Designing a nanobody against Cmr5

The target is the CRISPR type III-B/RAMP module-associated protein Cmr5, from the Terrabacteria group.

Target sequence: MSLVTRAQQDMKKALELVRSLENEDAEVKNIYGGLCHNFPILVRQSGLCQALAFSADKASGEGHRARAHQKLLEHVAAILGAKNALETVQGADAIGYMHHTRRVLSAWVYFKRFAASVLGVHTGGRDAGQ

Starting nanobody, numbered sequentially along its chain: DVQLVESGGGLVQAGGSLRLSCAASGFTSTGLFEYWGRQAPGKGREWVSGIFPDDGDTAYASSVKGRFTISRDNAKNTLYLQMNNLKPEDTALYYCARLAYDGSDLVTYWGQGTQVTVSS

All structures and effects on binding here are computed predictions, and none has been tested by experiment.

1. Is the G31H mutant predicted to bind the target less or more avidly than the starting nanobody? Less avidly. The binder's G31, in CDR1, has no stable contact with the target, and with histidine there the nanobody cannot be placed reliably on Cmr5. The contacts therefore do not explain the loss. The starting sequence remains the running best.

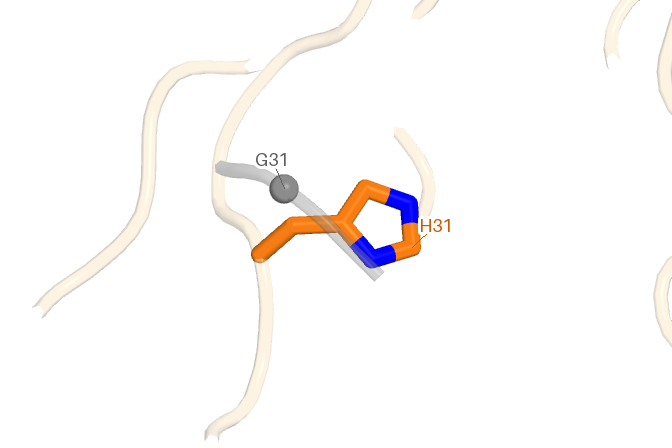
The G31H replacement, with no target residue near enough to draw; close-ups show the old side chain in gray, the new one in orange and target residues in blue. The close-ups each come from a single predicted structure, whose polar contacts are dashed; the description keeps to bonds found in a majority of the models.

2. What is the expected change in affinity for D57S, in CDR2? An increase. The binder's D57 forms a salt bridge with the target's K12, whereas serine only grazes that lysine. Meanwhile, the binder's D54 gains its own salt bridge to K12. Perhaps D54, D55 and D57 crowd too much negative charge around one lysine, and removing one aspartate lets the others pair with it better. D57S is carried forward.

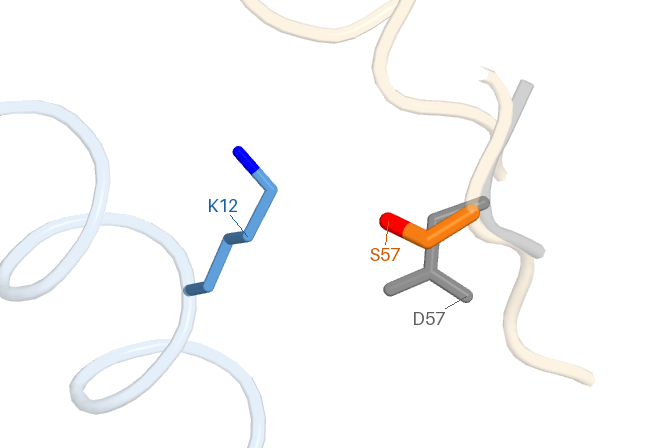
The D57S replacement beside the target's K12.

3. Should a mutant with D55Y in CDR2 and T108F in CDR3 bind more tightly or more loosely than the running best? Far more loosely, by prediction. Beforehand, the binder's D55 makes a salt bridge with the target's K12, and its T108 shares a backbone-to-backbone hydrogen bond with the target's A128. The mutant yields no trustworthy arrangement of the complex. Losing a charge pair or adding aromatic bulk could each be costly, but this mutant cannot separate the two. Neither replacement is kept.

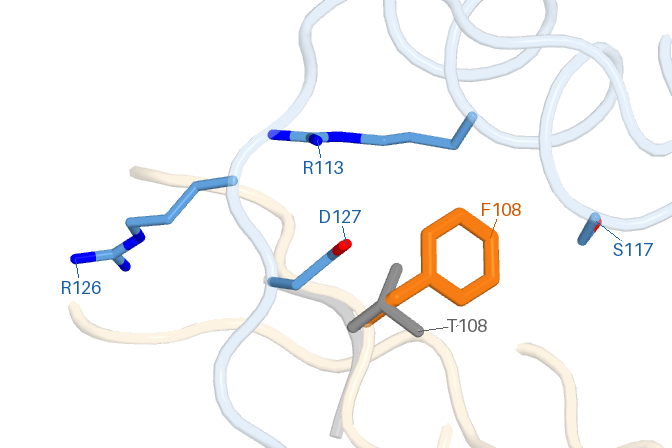
The T108F replacement with the target's R113, S117, R126 and D127.

4. Is the CDR3 pair Y101R and S104D deleterious to binding? No, it is predicted to be advantageous. The binder's residue 101 only brushes the target's Y110, whether as tyrosine or arginine, and residue 104 has no lasting target contact as serine or aspartate. These contacts leave the gain unexplained, and neither replacement can claim it alone. Both join the running best.

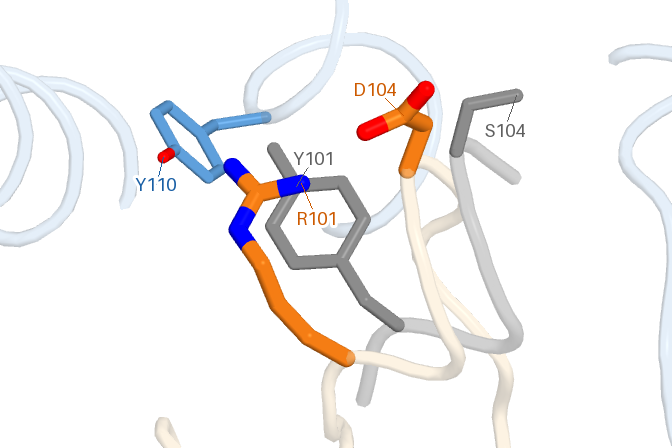
The Y101R and S104D replacements with the target's Y110.

5. True or false: together, G31H and F33Y in CDR1 change predicted binding very little? True. The binder's residue 31 still makes no consistent contact, and its Y33 rests against the target's L15 and F114 just as F33 does. Elsewhere, the framework residue W110 loses contact with the target's D127. Tyrosine retains the aromatic ring, which is plausibly what this hydrophobic patch needs. G31H, unfavorable alone in the starting sequence, is tolerated in this combination for reasons the contacts do not reveal. The running best is unchanged.

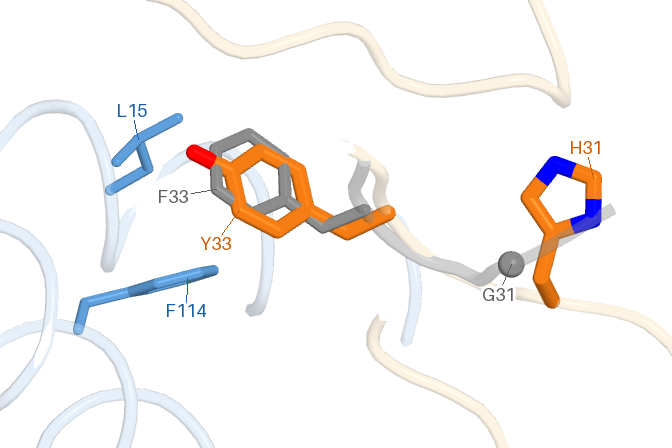
The F33Y and G31H replacements with the target's L15 and F114.

6. With L99Y and T108D in CDR3, is the nanobody modelled to bind less or more avidly than the running best? More avidly. The binder's L99 lies against the target's R113 alone. Y99 reaches the target's M11 and F114 as well, and hydrogen-bonds to S117 and the backbone of R113. At binder position 108, the backbone hydrogen bond with the target's A128 gives way to a salt bridge with R113. The binder also gains a hydrogen bond from D54 to the target's Q8 and packing from L106 onto R113, while its V107 and W110 let go of the target's A128 and D127. A fuller grip on the helices seems to outweigh the lost contacts, though each replacement's share is unknown. Both are carried forward.

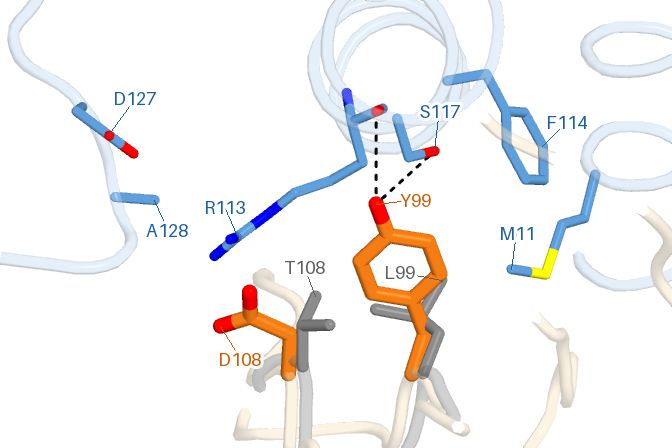
The L99Y and T108D replacements with the target's M11, R113, F114, S117, D127 and A128.

7. What change in affinity should we expect from F33I in CDR1 with D105L in CDR3? A large predicted decrease. In the running best, F33 covers the target's L15 and F114, and D105 forms a salt bridge with the target's R113. The mutant has no dependable binding geometry to inspect. Branched isoleucine may fit poorly where a flat ring sits, and leucine cannot pair with a positive charge, so either could contribute. Both are set aside.

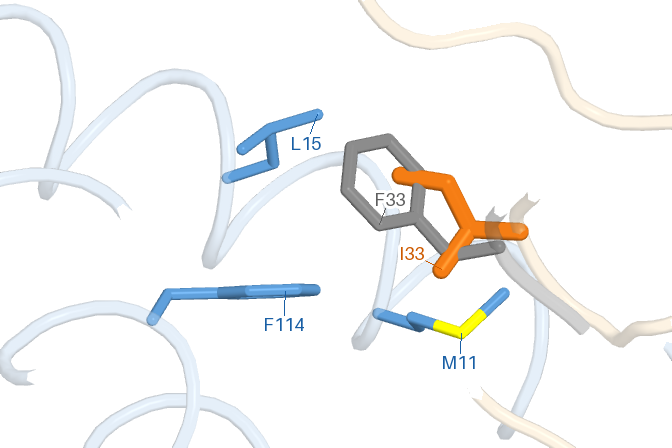
The F33I replacement with the target's M11, L15 and F114.

8. Does F52H in CDR2, combined with L106Y in CDR3, make computed binding tighter or looser? Much looser. The binder's F52 nestles against the target's M11, K12 and L15. Its L106 sits against the target's V109, Y110 and R113, with a backbone hydrogen bond to R113. Where the mutant would sit is uncertain. Histidine is more polar than phenylalanine and tyrosine is bulkier than leucine, so either packing site might be disturbed. The running best stands.

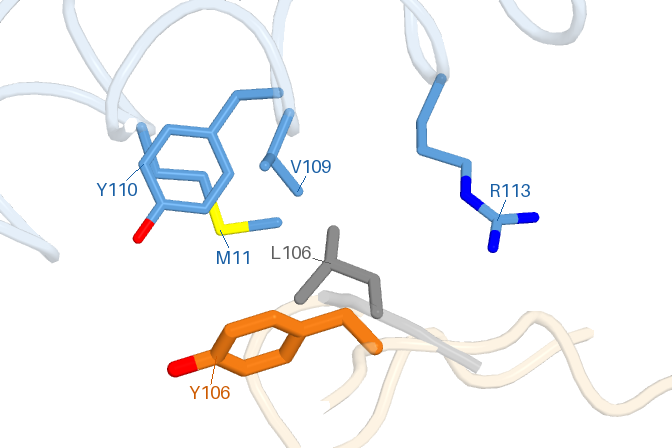
The L106Y replacement, with the mutant laid onto the earlier design's pose, beside the target's M11, V109, Y110 and R113.

9. Are F52N and S57H, both in CDR2, deleterious to predicted binding? Yes, severely. Asparagine removes the ring that the binder's F52 lays across the target's M11, K12 and L15, while histidine adds bulk where S57 scarcely meets K12. No reliable complex emerges, so the new contacts are unknown. Lost hydrophobic packing is a reasonable suspect, but an effect of H57 cannot be excluded. Neither is retained.

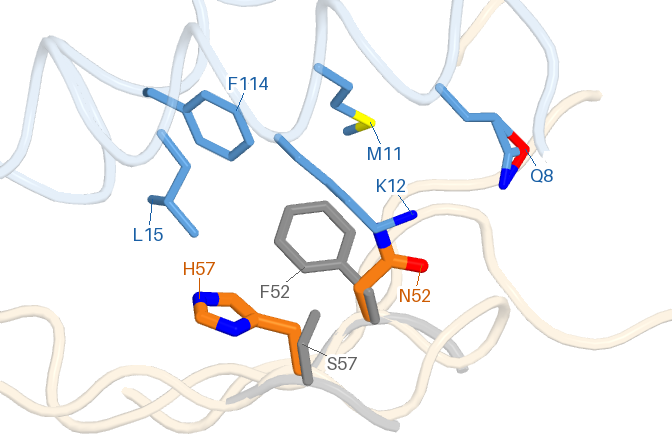
The F52N and S57H replacements, with the mutant laid onto the earlier design's pose, beside the target's Q8, M11, K12, L15 and F114.

10. True or false: S57T in CDR2 with Y99R in CDR3 leaves binding much as it is? False; predicted binding deteriorates. The binder's T57, like serine, only skims the target's K12. R99 keeps the hydrogen bonds to the target's S117 and R113 backbone, but gives up M11 and F114 and brings a positive charge close to R113. Elsewhere, the binder's R101 and L106 lose hydrogen bonds to the target's Y110 and R113, and its D108 nears the target's like-charged D127. A new salt bridge from D102 to the target's R126 and packing of V107 against the target's A128 apparently do not compensate. Repulsion and lost aromatic packing are plausible causes, although Y99R is not tested alone. The pair is dropped.

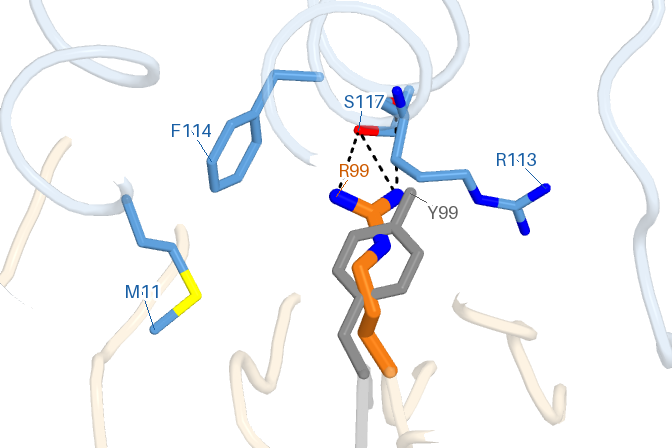
The Y99R replacement with the target's M11, R113, F114 and S117.

11. Is the D105F mutant expected to bind less or more avidly than the running best? Less avidly. The binder's D105, in CDR3, makes a salt bridge with the target's R113, whereas phenylalanine finds no steady partner. This lone replacement suggests that the charge pair is useful, and that a large hydrophobic ring offers little without a surface to rest on. D105 stays.

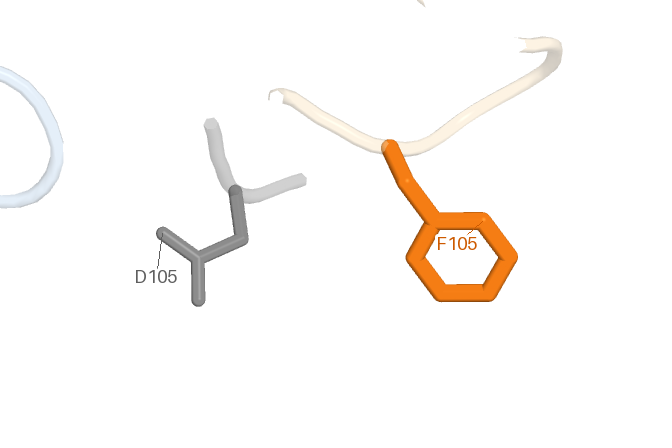
The D105F replacement, with the old binder laid onto the new pose and no target residue near enough to draw.

12. What is the expected change in affinity for D104K, in CDR3? A large decrease. The binder's D104 makes only glancing contact with the target's V109, and lysine makes no persistent contact at all, so direct contacts do not account for so great a loss. One possibility is electrostatic: reversing the charge may make this acidic loop less suited to the region around the target's R113. D104 is retained.

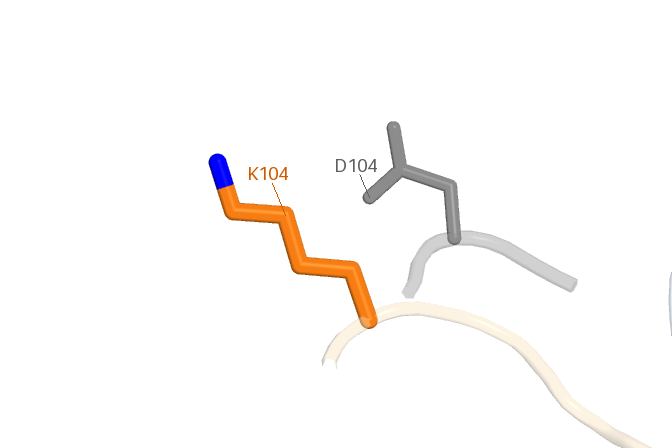
The D104K replacement, with the old binder laid onto the new pose and no target residue within drawing range.

13. Should F52M in CDR2 with Y99H in CDR3 give tighter or looser binding than the running best? Far looser, in the prediction. The binder's M52 still meets the target's M11, K12 and L15. H99 keeps the packing with the target's R113 and F114 and the hydrogen bond to S117, but loses M11 and the bond to R113's backbone. The nanobody also shifts on the target, and its D54 loses the hydrogen bond to Q8. Touching many of the same residues apparently does not guarantee an equally good fit, though the cost cannot be assigned to either replacement. Both are discarded.

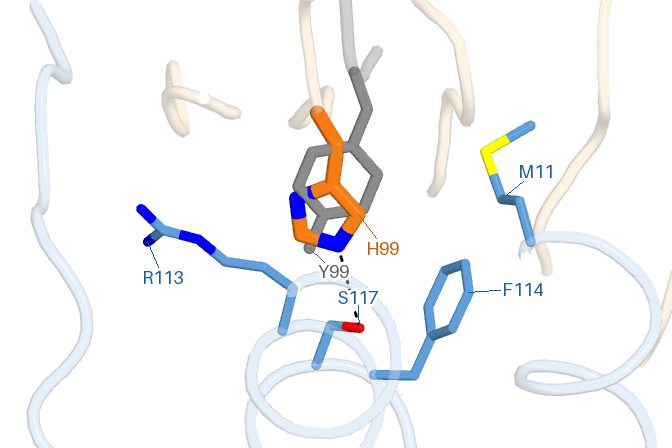
The Y99H replacement with the target's M11, R113, F114 and S117.

14. Is S57G, in CDR2, deleterious to binding? No, it is predicted to be about neutral. The binder's S57 hardly reaches the target's K12, and glycine has no regular target contact. This suggests that the earlier benefit of D57S comes from removing the aspartate more than from anything serine adds. The running best keeps S57.

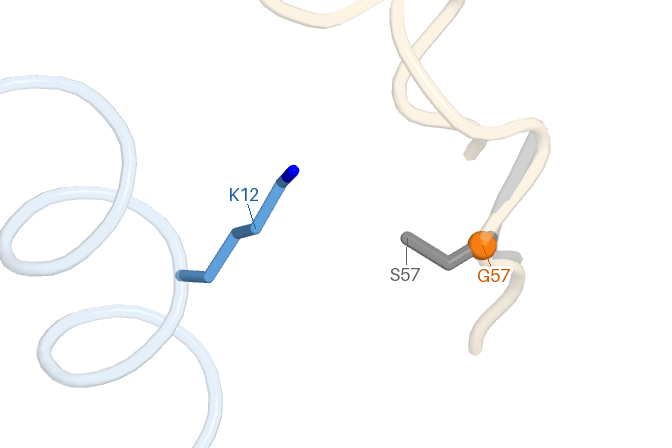
The S57G replacement beside the target's K12.

15. True or false: D55Y alone, in CDR2, changes binding very little? False; modelled binding weakens. The binder's D55 forms a salt bridge with the target's K12. Tyrosine instead leans on the target's Q8 and K12 and hydrogen-bonds to the backbone of Q8. The binder's S57 gains a hydrogen bond to K12, but D54 loses its salt bridge there, and Y99 loses contact with the target's M11. The lysine thus loses both acidic partners, and the new neutral contacts seem an inadequate substitute. D55 stays.

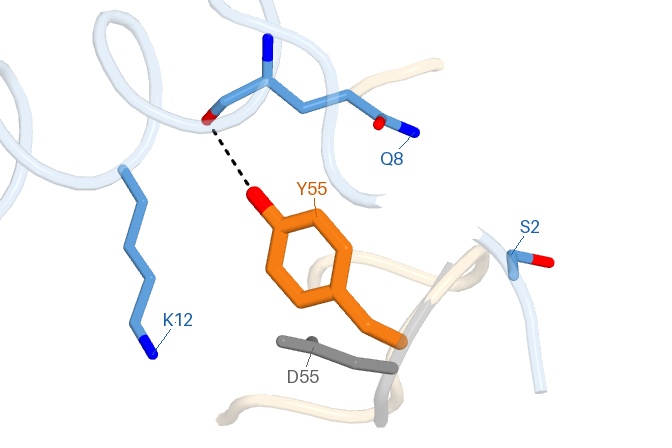
The D55Y replacement with the target's S2, Q8 and K12.

The best design overall is mutant 6, which carries D57S, L99Y, Y101R, S104D and T108D. It is predicted to bind far better than the starting nanobody, and its interface is modelled with confidence.

Final sequence: DVQLVESGGGLVQAGGSLRLSCAASGFTSTGLFEYWGRQAPGKGREWVSGIFPDDGSTAYASSVKGRFTISRDNAKNTLYLQMNNLKPEDTALYYCARYARDGDDLVDYWGQGTQVTVSS

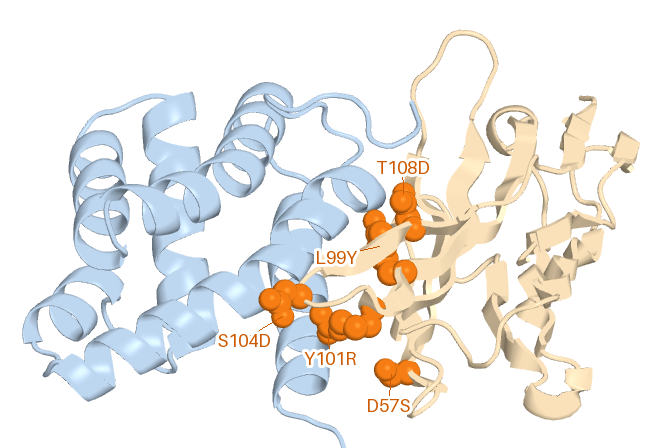
The whole final complex, with the target in pale blue, the binder in pale orange and the side chains that differ from the start as orange spheres.

What, then, does Cmr5 want from a binder? The predictions favor an aromatic center, with the binder's F33, F52 and Y99 covering the target's M11, L15 and F114. Tyrosine appears acceptable at 33, and at 99 it combines packing with hydrogen bonds to the target's S117 and R113 backbone. The binder's L106 adds aliphatic packing against the target's V109, Y110 and R113, and its R101 hydrogen-bonds to Y110 in the final model. The binder's L32, Y35, W47, A59, Y60 and S62 complete the interface, but are never varied.

Around that center, the predictions favor well-placed acids: the binder's D54 and D55 for the target's K12, and its D105 and D108 for the target's R113, with aspartate also at binder position 104 and a small, neutral residue at 57. They disfavor aromatic rings in place of D55 or D105, and especially lysine at 104. Every mutant that replaces F52, Y99 or L106, or removes the ring at 33, also fares worse, although those warnings all come from paired replacements.